Scientist: The target is a bacterial DUF2591 domain-containing protein: MQNILVQTTKFPHVPEGDLERNNGSPGSAFAIWLSQKLSAMGLSCDEVCQEDYGWGFWIKSKEHTIWICVSYAADEDEDGKAISKPDSEPADWFVSVNFEDPMLLLKPWQWGRFKTGGEEQRRIASLLLDALQAEPEITVVRIE

The starting minibinder is: GLLAEIFRYEPRLPAAARVPLERALRTANRYAANGGDPDEARELLRGILAIARDVAENAPPEEQVRRLRRHNRRLERRIMREAFSRPRQ

Co-folded model of the target and the binder:
Amino acid sequence: MQNILVQTTKFPHVPEGDLERNNGSPGSAFAIWLSQKLSAMGLSCDEVCQEDYGWGFWIKSKEHTIWICVSYAADEDEDGKAISKPDSEPADWFVSVNFEDPMLLLKPWQWGRFKTGGEEQRRIASLLLDALQAEPEITVVRIE
Amino acid sequence: GLLAEIFRYEPRLPAAARVPLERALRTANRYAANGGDPDEARELLRGILAIARDVAENAPPEEQVRRLRRHNRRLERRIMREAFSRPRQ
């Protein structure tokens, strides 16, 4: 499982602060909350950072780096930026968990590491789902 | 191959434009690493090469970052829509 669709009113989805407004990607509060929850479960979560499509953080586990990202699941303008709704409305969010090693694509002789990274990704994904399902204000809508 | 071609363009971009290009490569890696269709992964890389070449050759620096960021947002949305379009159960 890599992708979880959730619905919640818990987090702002109107862009806040200069970084969210400049990038057009809400979700910093959700990413921070999630990193705190996963850290409380014993995972080594790095500082939350902004991407072009959302907010996320790395988890270092064994020899692997796992990318956790949240992104607001909304309609897009012509620049691909999310069209925000008022914060009082329930919002849909994509939550993703992935093994990422960008240099591994250049090293076909090491592609066996996709298997071991995938195993660690699945373990962390299970913990992520537990954290989301434990929160009464969050509804897990779909898992893919 | 396609990755080698993309990495030839990365040094030709100013530092601010390299960030979104590297993010695009991370997205293609994520797709491939997590059971993505090999033909679709190749198409993702072709799209990254096309935009990297276009912005390096044809766009002023301030436009390069904007175009690459837009490409990345659309790429992520396409992958998410594909993931949730698969049959459940």

Colleague: All structures and binding outcomes here are computed predictions, not measurements.

Scientist: How would you describe the impact of the binder mutation Arg30Lys?

Colleague: Negative, most likely. Arg30, in helix 2, lies against the target's Asn98 and Glu100 and forms a salt bridge with the latter. Lysine keeps the charge, yet the variant has no reliable modelled pose, so charge alone seems insufficient here.

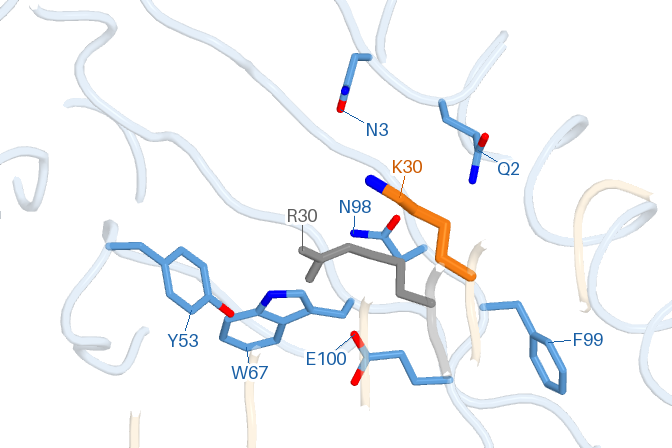
Arg30Lys near the target's Trp67, Asn98 and Glu100, with the old side chain gray, the new one orange and target residues blue. Only one of the repeated predictions is pictured each time, with dashes for its possible hydrogen bonds; the text goes by what most predictions agree on, which may be fewer bonds.

Scientist: Is Phe7Ile worth making?

Colleague: Probably not; binding is predicted to fall. Phe7, in helix 1, rests on the target's Met103 and Leu106. The variant's placement is uncertain, but the smaller, branched isoleucine may not reach that hydrophobic pair.

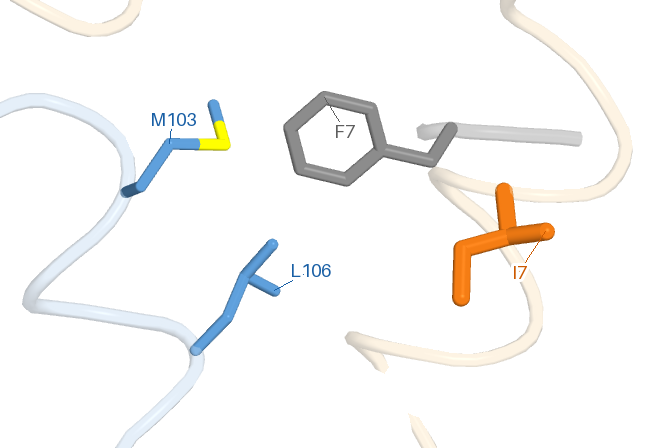
Phe7Ile, laid onto the template's pose, beside the target's Met103 and Leu106.

Scientist: What happens to binding with Arg88Gln?

Colleague: It likely goes down, and no dependable pose emerges. Arg88, in the binder's tail, only grazes the target's Arg142, so the contacts don't explain the loss.

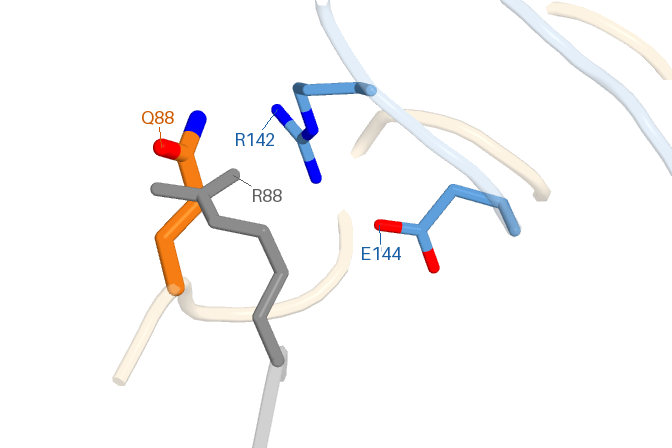
Arg88Gln near the target's Arg142 and Glu144.

Scientist: Is Arg74Ser/Arg88Ile worse than the template?

Colleague: Yes, it is predicted to be worse, with no clear docking position. Arg74, in helix 4, hydrogen-bonds to the backbone of the target's Glu78, which serine may be too short to reach. But Arg88 changes too, so neither mutation can be singled out.

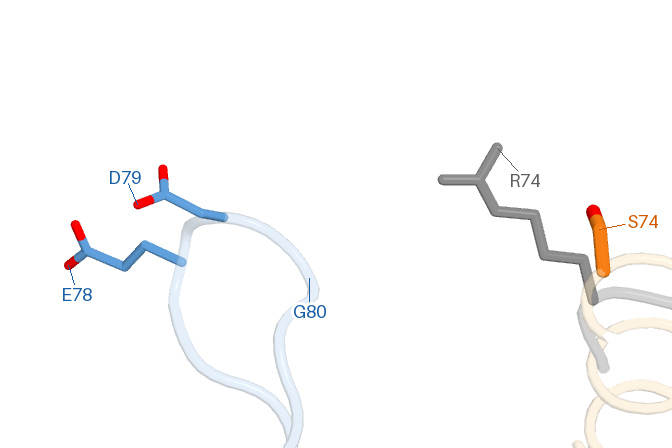
Arg74Ser near the target's Glu78, Asp79 and Gly80.

Scientist: How do you rate Arg88Trp?

Colleague: Harmful, most likely, and again the pose is unresolved. A large aromatic residue serves no better than glutamine, though arginine's faint contact with the target's Arg142 doesn't tell us why.

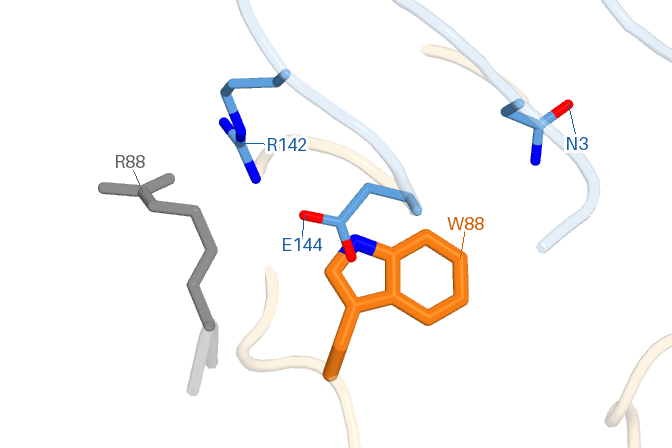
Arg88Trp, superimposed on the template's pose, near the target's Arg142 and Glu144.

Scientist: Does Ala33Val improve affinity?

Colleague: Yes, predicted affinity is far better, and this becomes the template. Ala33, in helix 2, touches the target's Phe114, while valine reaches Leu105 as well, probably filling out a hydrophobic patch. The binder's Asn34 also gains a hydrogen bond to the backbone of the target's Phe99, although Arg30 loses its salt bridge to Glu100.

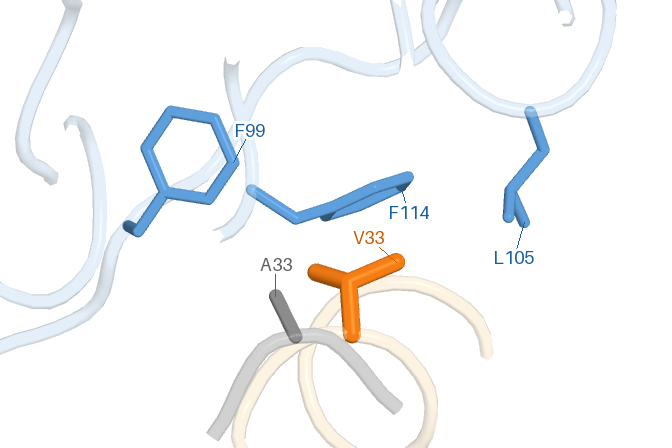
Ala33Val with the target's Phe99, Leu105 and Phe114.

Scientist: What is the impact of Asn34Pro/Met80Ile?

Colleague: Strongly negative, most likely, with no trustworthy pose. Besides that hydrogen bond, Asn34 contacts the target's Gln2, Asn98 and Phe99, while Met80, in helix 4, lies on the target's Asn3 and Phe94. Proline cannot donate a hydrogen bond and may distort helix 2, and isoleucine has less reach than methionine. Either could be responsible.

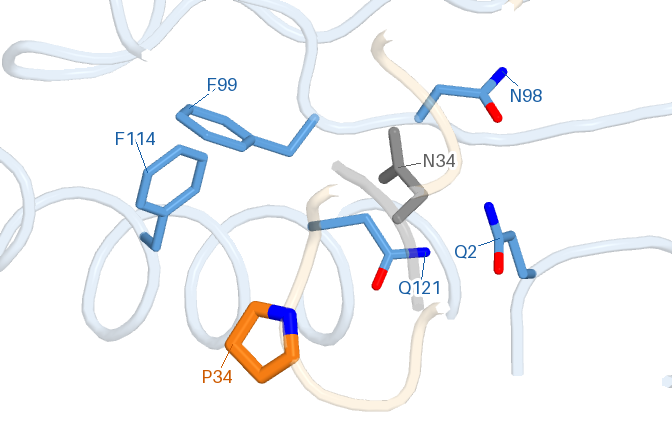
Asn34Pro, laid onto the template's pose, near the target's Gln2, Asn98 and Phe99.

Scientist: Would Leu44Gln be worthwhile?

Colleague: Probably not; a steep fall in binding is predicted, and the binder finds no settled position. Leu44, in helix 3, has no steady contact with the target. A polar replacement might disturb the binder's own core.

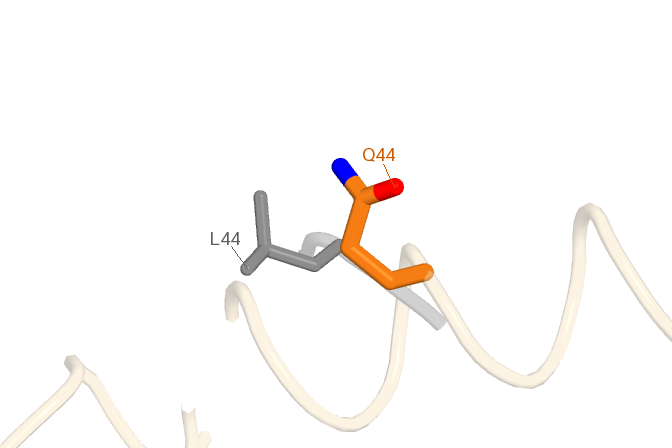
Leu44Gln, with no target residue close enough to draw.

Scientist: Where does binding go with Asn72Lys/Phe84Lys?

Colleague: It likely drops sharply. Both sit in helix 4. Asn72 hydrogen-bonds to the target's Asp52. Phe84 nestles against the target's Asn3, Ile4, Leu5, Phe94, Arg142 and Glu144, with a backbone hydrogen bond to Arg142. Burying a charge there could be costly, but this variant has no credible pose and doesn't separate the mutations.

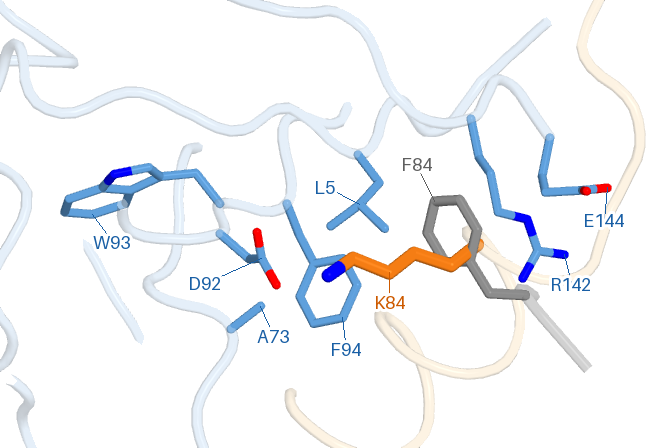
Phe84Lys, superimposed on the template's pose, near the target's Leu5, Phe94, Arg142 and Glu144.

Scientist: Is Met80Gln a weaker binder than the template?

Colleague: Yes, far weaker in the prediction, and its placement is unreliable. Glutamine is close to methionine in size but polar, which suggests that the contact with the target's Asn3 and Phe94 depends on a nonpolar side chain.

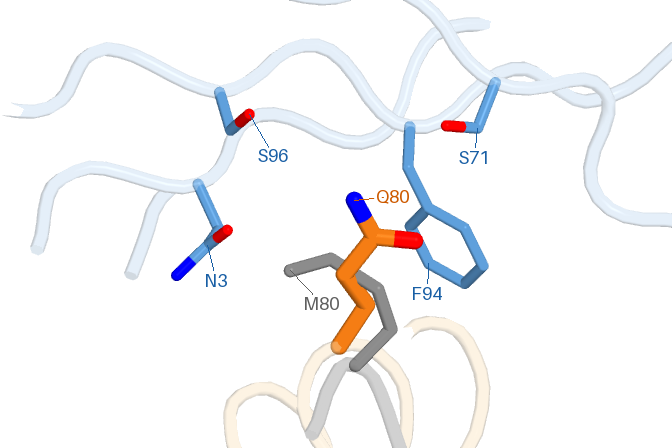
Met80Gln near the target's Asn3 and Phe94.

Scientist: What is your rating for Arg73Tyr?

Colleague: Very harmful, most likely. Arg73, in helix 4, lies against the target's Asp52 and hydrogen-bonds to the backbone of Asp79 and Gly80. The variant doesn't dock convincingly, perhaps because a rigid, neutral ring cannot replace a flexible, positive hydrogen-bond donor among these acidic loops.

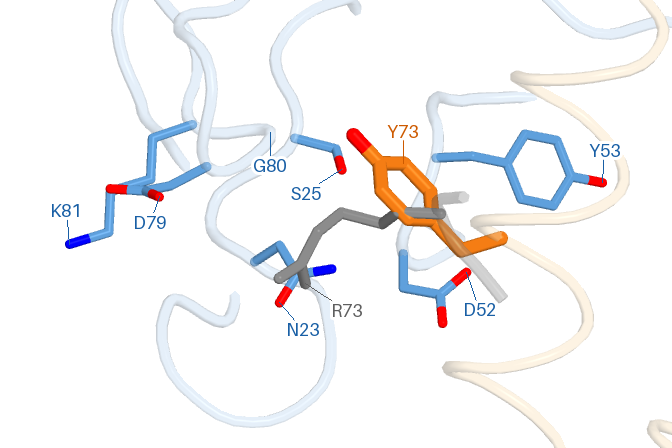
Arg73Tyr near the target's Asp52, Asp79 and Gly80.

Scientist: Does Ala28Val give better affinity?

Colleague: Yes, better affinity is predicted, and it joins the template. Neither residue at this helix 2 position steadily touches the target, so the effect is presumably indirect. Asn29 gains a hydrogen bond to the backbone of the target's Asp101, and Arg30 forms salt bridges with the target's Glu51 and Glu100. Meanwhile, Arg26 loses its bridge to Glu51, and Arg30 leaves Asn98.

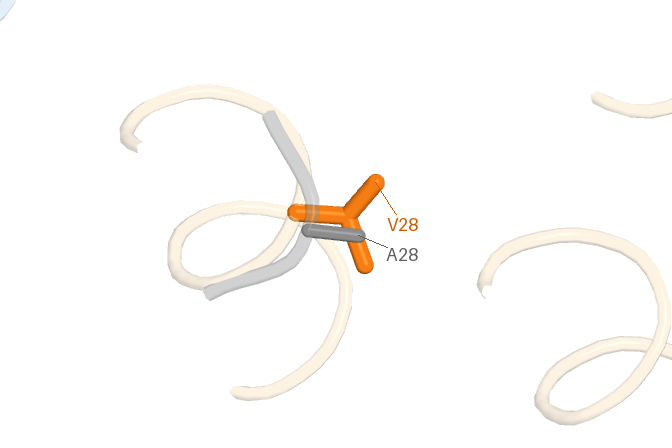
Ala28Val, with no target residue near enough to show.

Scientist: How would you describe the effect of Phe84Gln?

Colleague: Strongly negative, most likely, leaving no reliable pose. With Phe84 changed alone, the inference is firmer: the pocket around the target's Ile4, Leu5 and Phe94 seems to reject polar side chains, even uncharged ones.

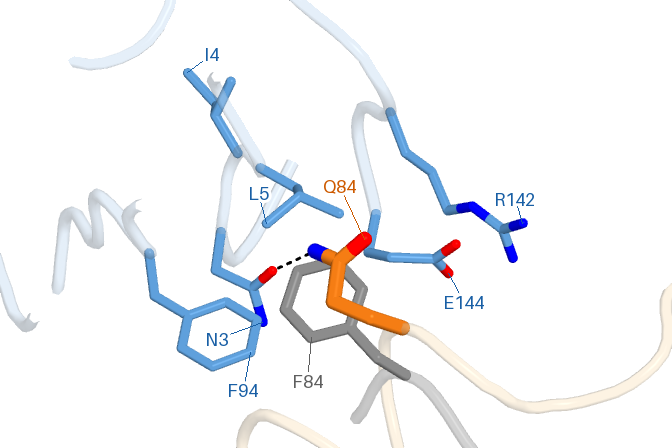
Phe84Gln among the target's Ile4, Leu5, Phe94 and Arg142.

Scientist: Is Glu22Arg/Glu76His worth a try?

Colleague: Probably, yes. A gain in binding is predicted, and both carry forward. The binder's Glu76, in helix 4, leans on the target's Tyr53; histidine keeps that contact and adds a hydrogen bond to the target's Ser71. Position 22, in helix 2, makes no steady target contact either way, and Asn29 loses its bond to Asp101. Both mutations remove negative charge, which may suit this acidic surface, but neither can take the credit alone.

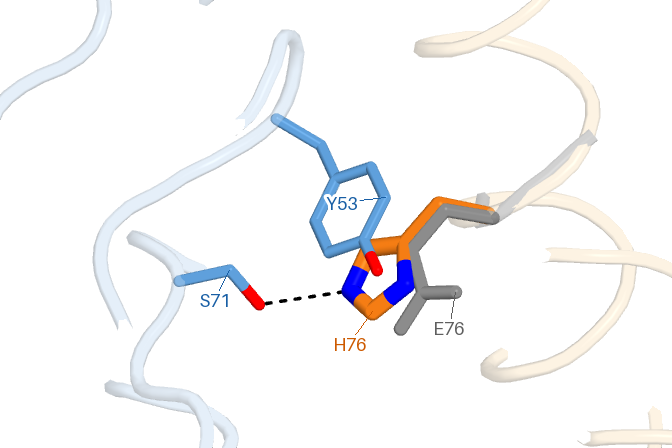
Glu76His with the target's Tyr53 and Ser71.

Scientist: What does Arg30Leu do to binding?

Colleague: It likely goes up, so the template takes leucine. Arg30's salt bridges to the target's Glu51 and Glu100 and its hydrogen bond to Tyr53 disappear, but leucine still sits against Trp67 and Glu100. The binder's Arg26 regains Glu51 and settles against the target's Trp58 and Trp67, while Asn34 loses a backbone bond to Gln2 and Asn72 leaves Tyr53. Given lysine's result in the starting design, fit against Trp67 may matter more than charge.

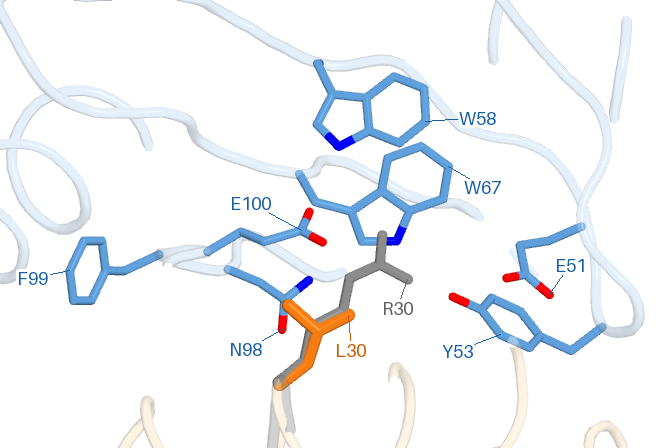
Arg30Leu near the target's Glu51, Tyr53, Trp67 and Glu100.

Scientist: Is Phe84Leu worse than the template?

Colleague: No, it is predicted to be about equivalent, and the template keeps phenylalanine. Leucine preserves the same pocket contacts and the backbone bond to the target's Arg142, and Met80 adds a contact with the target's Ser96. The pocket apparently needs hydrophobic bulk, but not necessarily a ring.

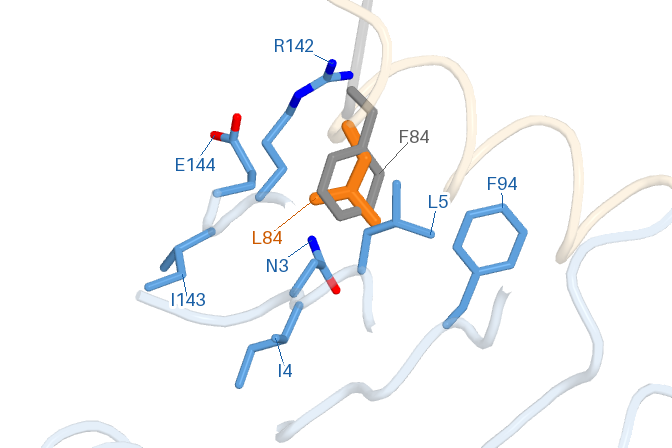
Phe84Leu among the target's Ile4, Leu5, Phe94 and Arg142.

Scientist: How would you rate Asn72Lys alone?

Colleague: Harmful, most likely, so asparagine stays. It hydrogen-bonds to the target's Glu51 and Asp52, whereas lysine forms a salt bridge with Glu51 and merely touches Asp52. The binder's Arg69 gains a hydrogen bond to the target's Asn23, but Arg23 loses its contacts with the target's Gln50, Glu51 and Asp52. The new bridge seems to come at the expense of a better network.

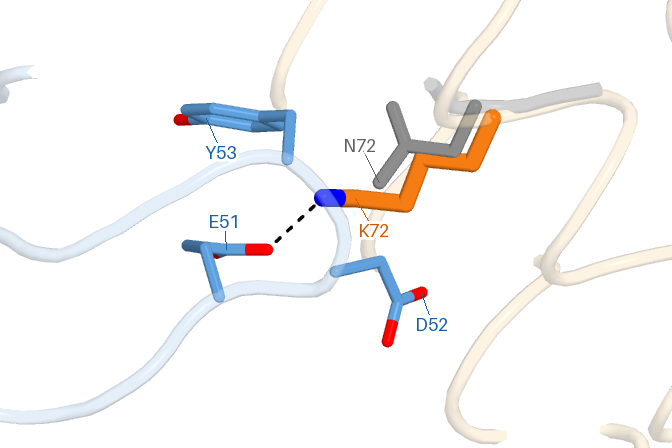
Asn72Lys beside the target's Glu51, Asp52 and Tyr53.

Scientist: Which design is best overall?

Colleague: The one carrying Glu22Arg/Ala28Val/Arg30Leu/Ala33Val/Glu76His, which has a confidently modelled interface and is predicted to bind far better than the start: GLLAEIFRYEPRLPAAARVPLRRALRTVNLYAVNGGDPDEARELLRGILAIARDVAENAPPEEQVRRLRRHNRRLHRRIMREAFSRPRQ

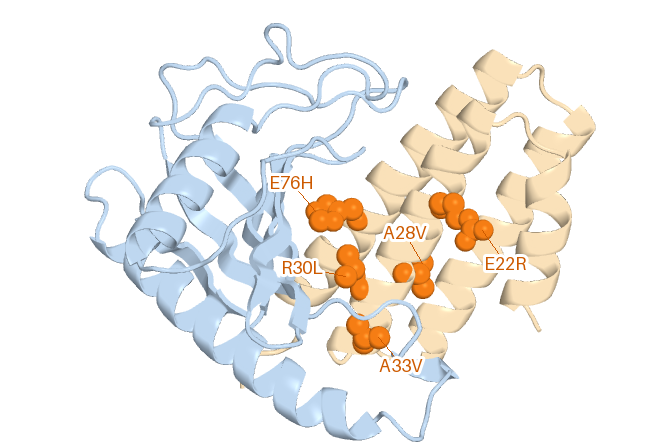
The whole final complex, with the target pale blue, the binder pale orange and the side chains that differ from the start as orange spheres.

Scientist: What does this target want from a binder?

Colleague: The predictions favor hydrophobic anchors on helices 2 and 4: Val33 against the target's Leu105 and Phe114, Leu30 against Trp67, Met80 against Phe94, and phenylalanine or leucine at 84 beside Ile4 and Leu5. The target's acidic loops are met by the binder's Arg23, Arg26 and Arg73, with neutral Asn72 bonding to Glu51 and Asp52. Val28 helps, apparently indirectly, and Arg22 and His76 are supported only as a pair.

The predictions argue against polar residues at binder positions 44, 80 and 84, tyrosine at 73, and lysine at 30 or 72, despite the acids nearby. Phe7 and Arg88 also look best left alone, as both tolerate the tested replacements poorly in the starting design.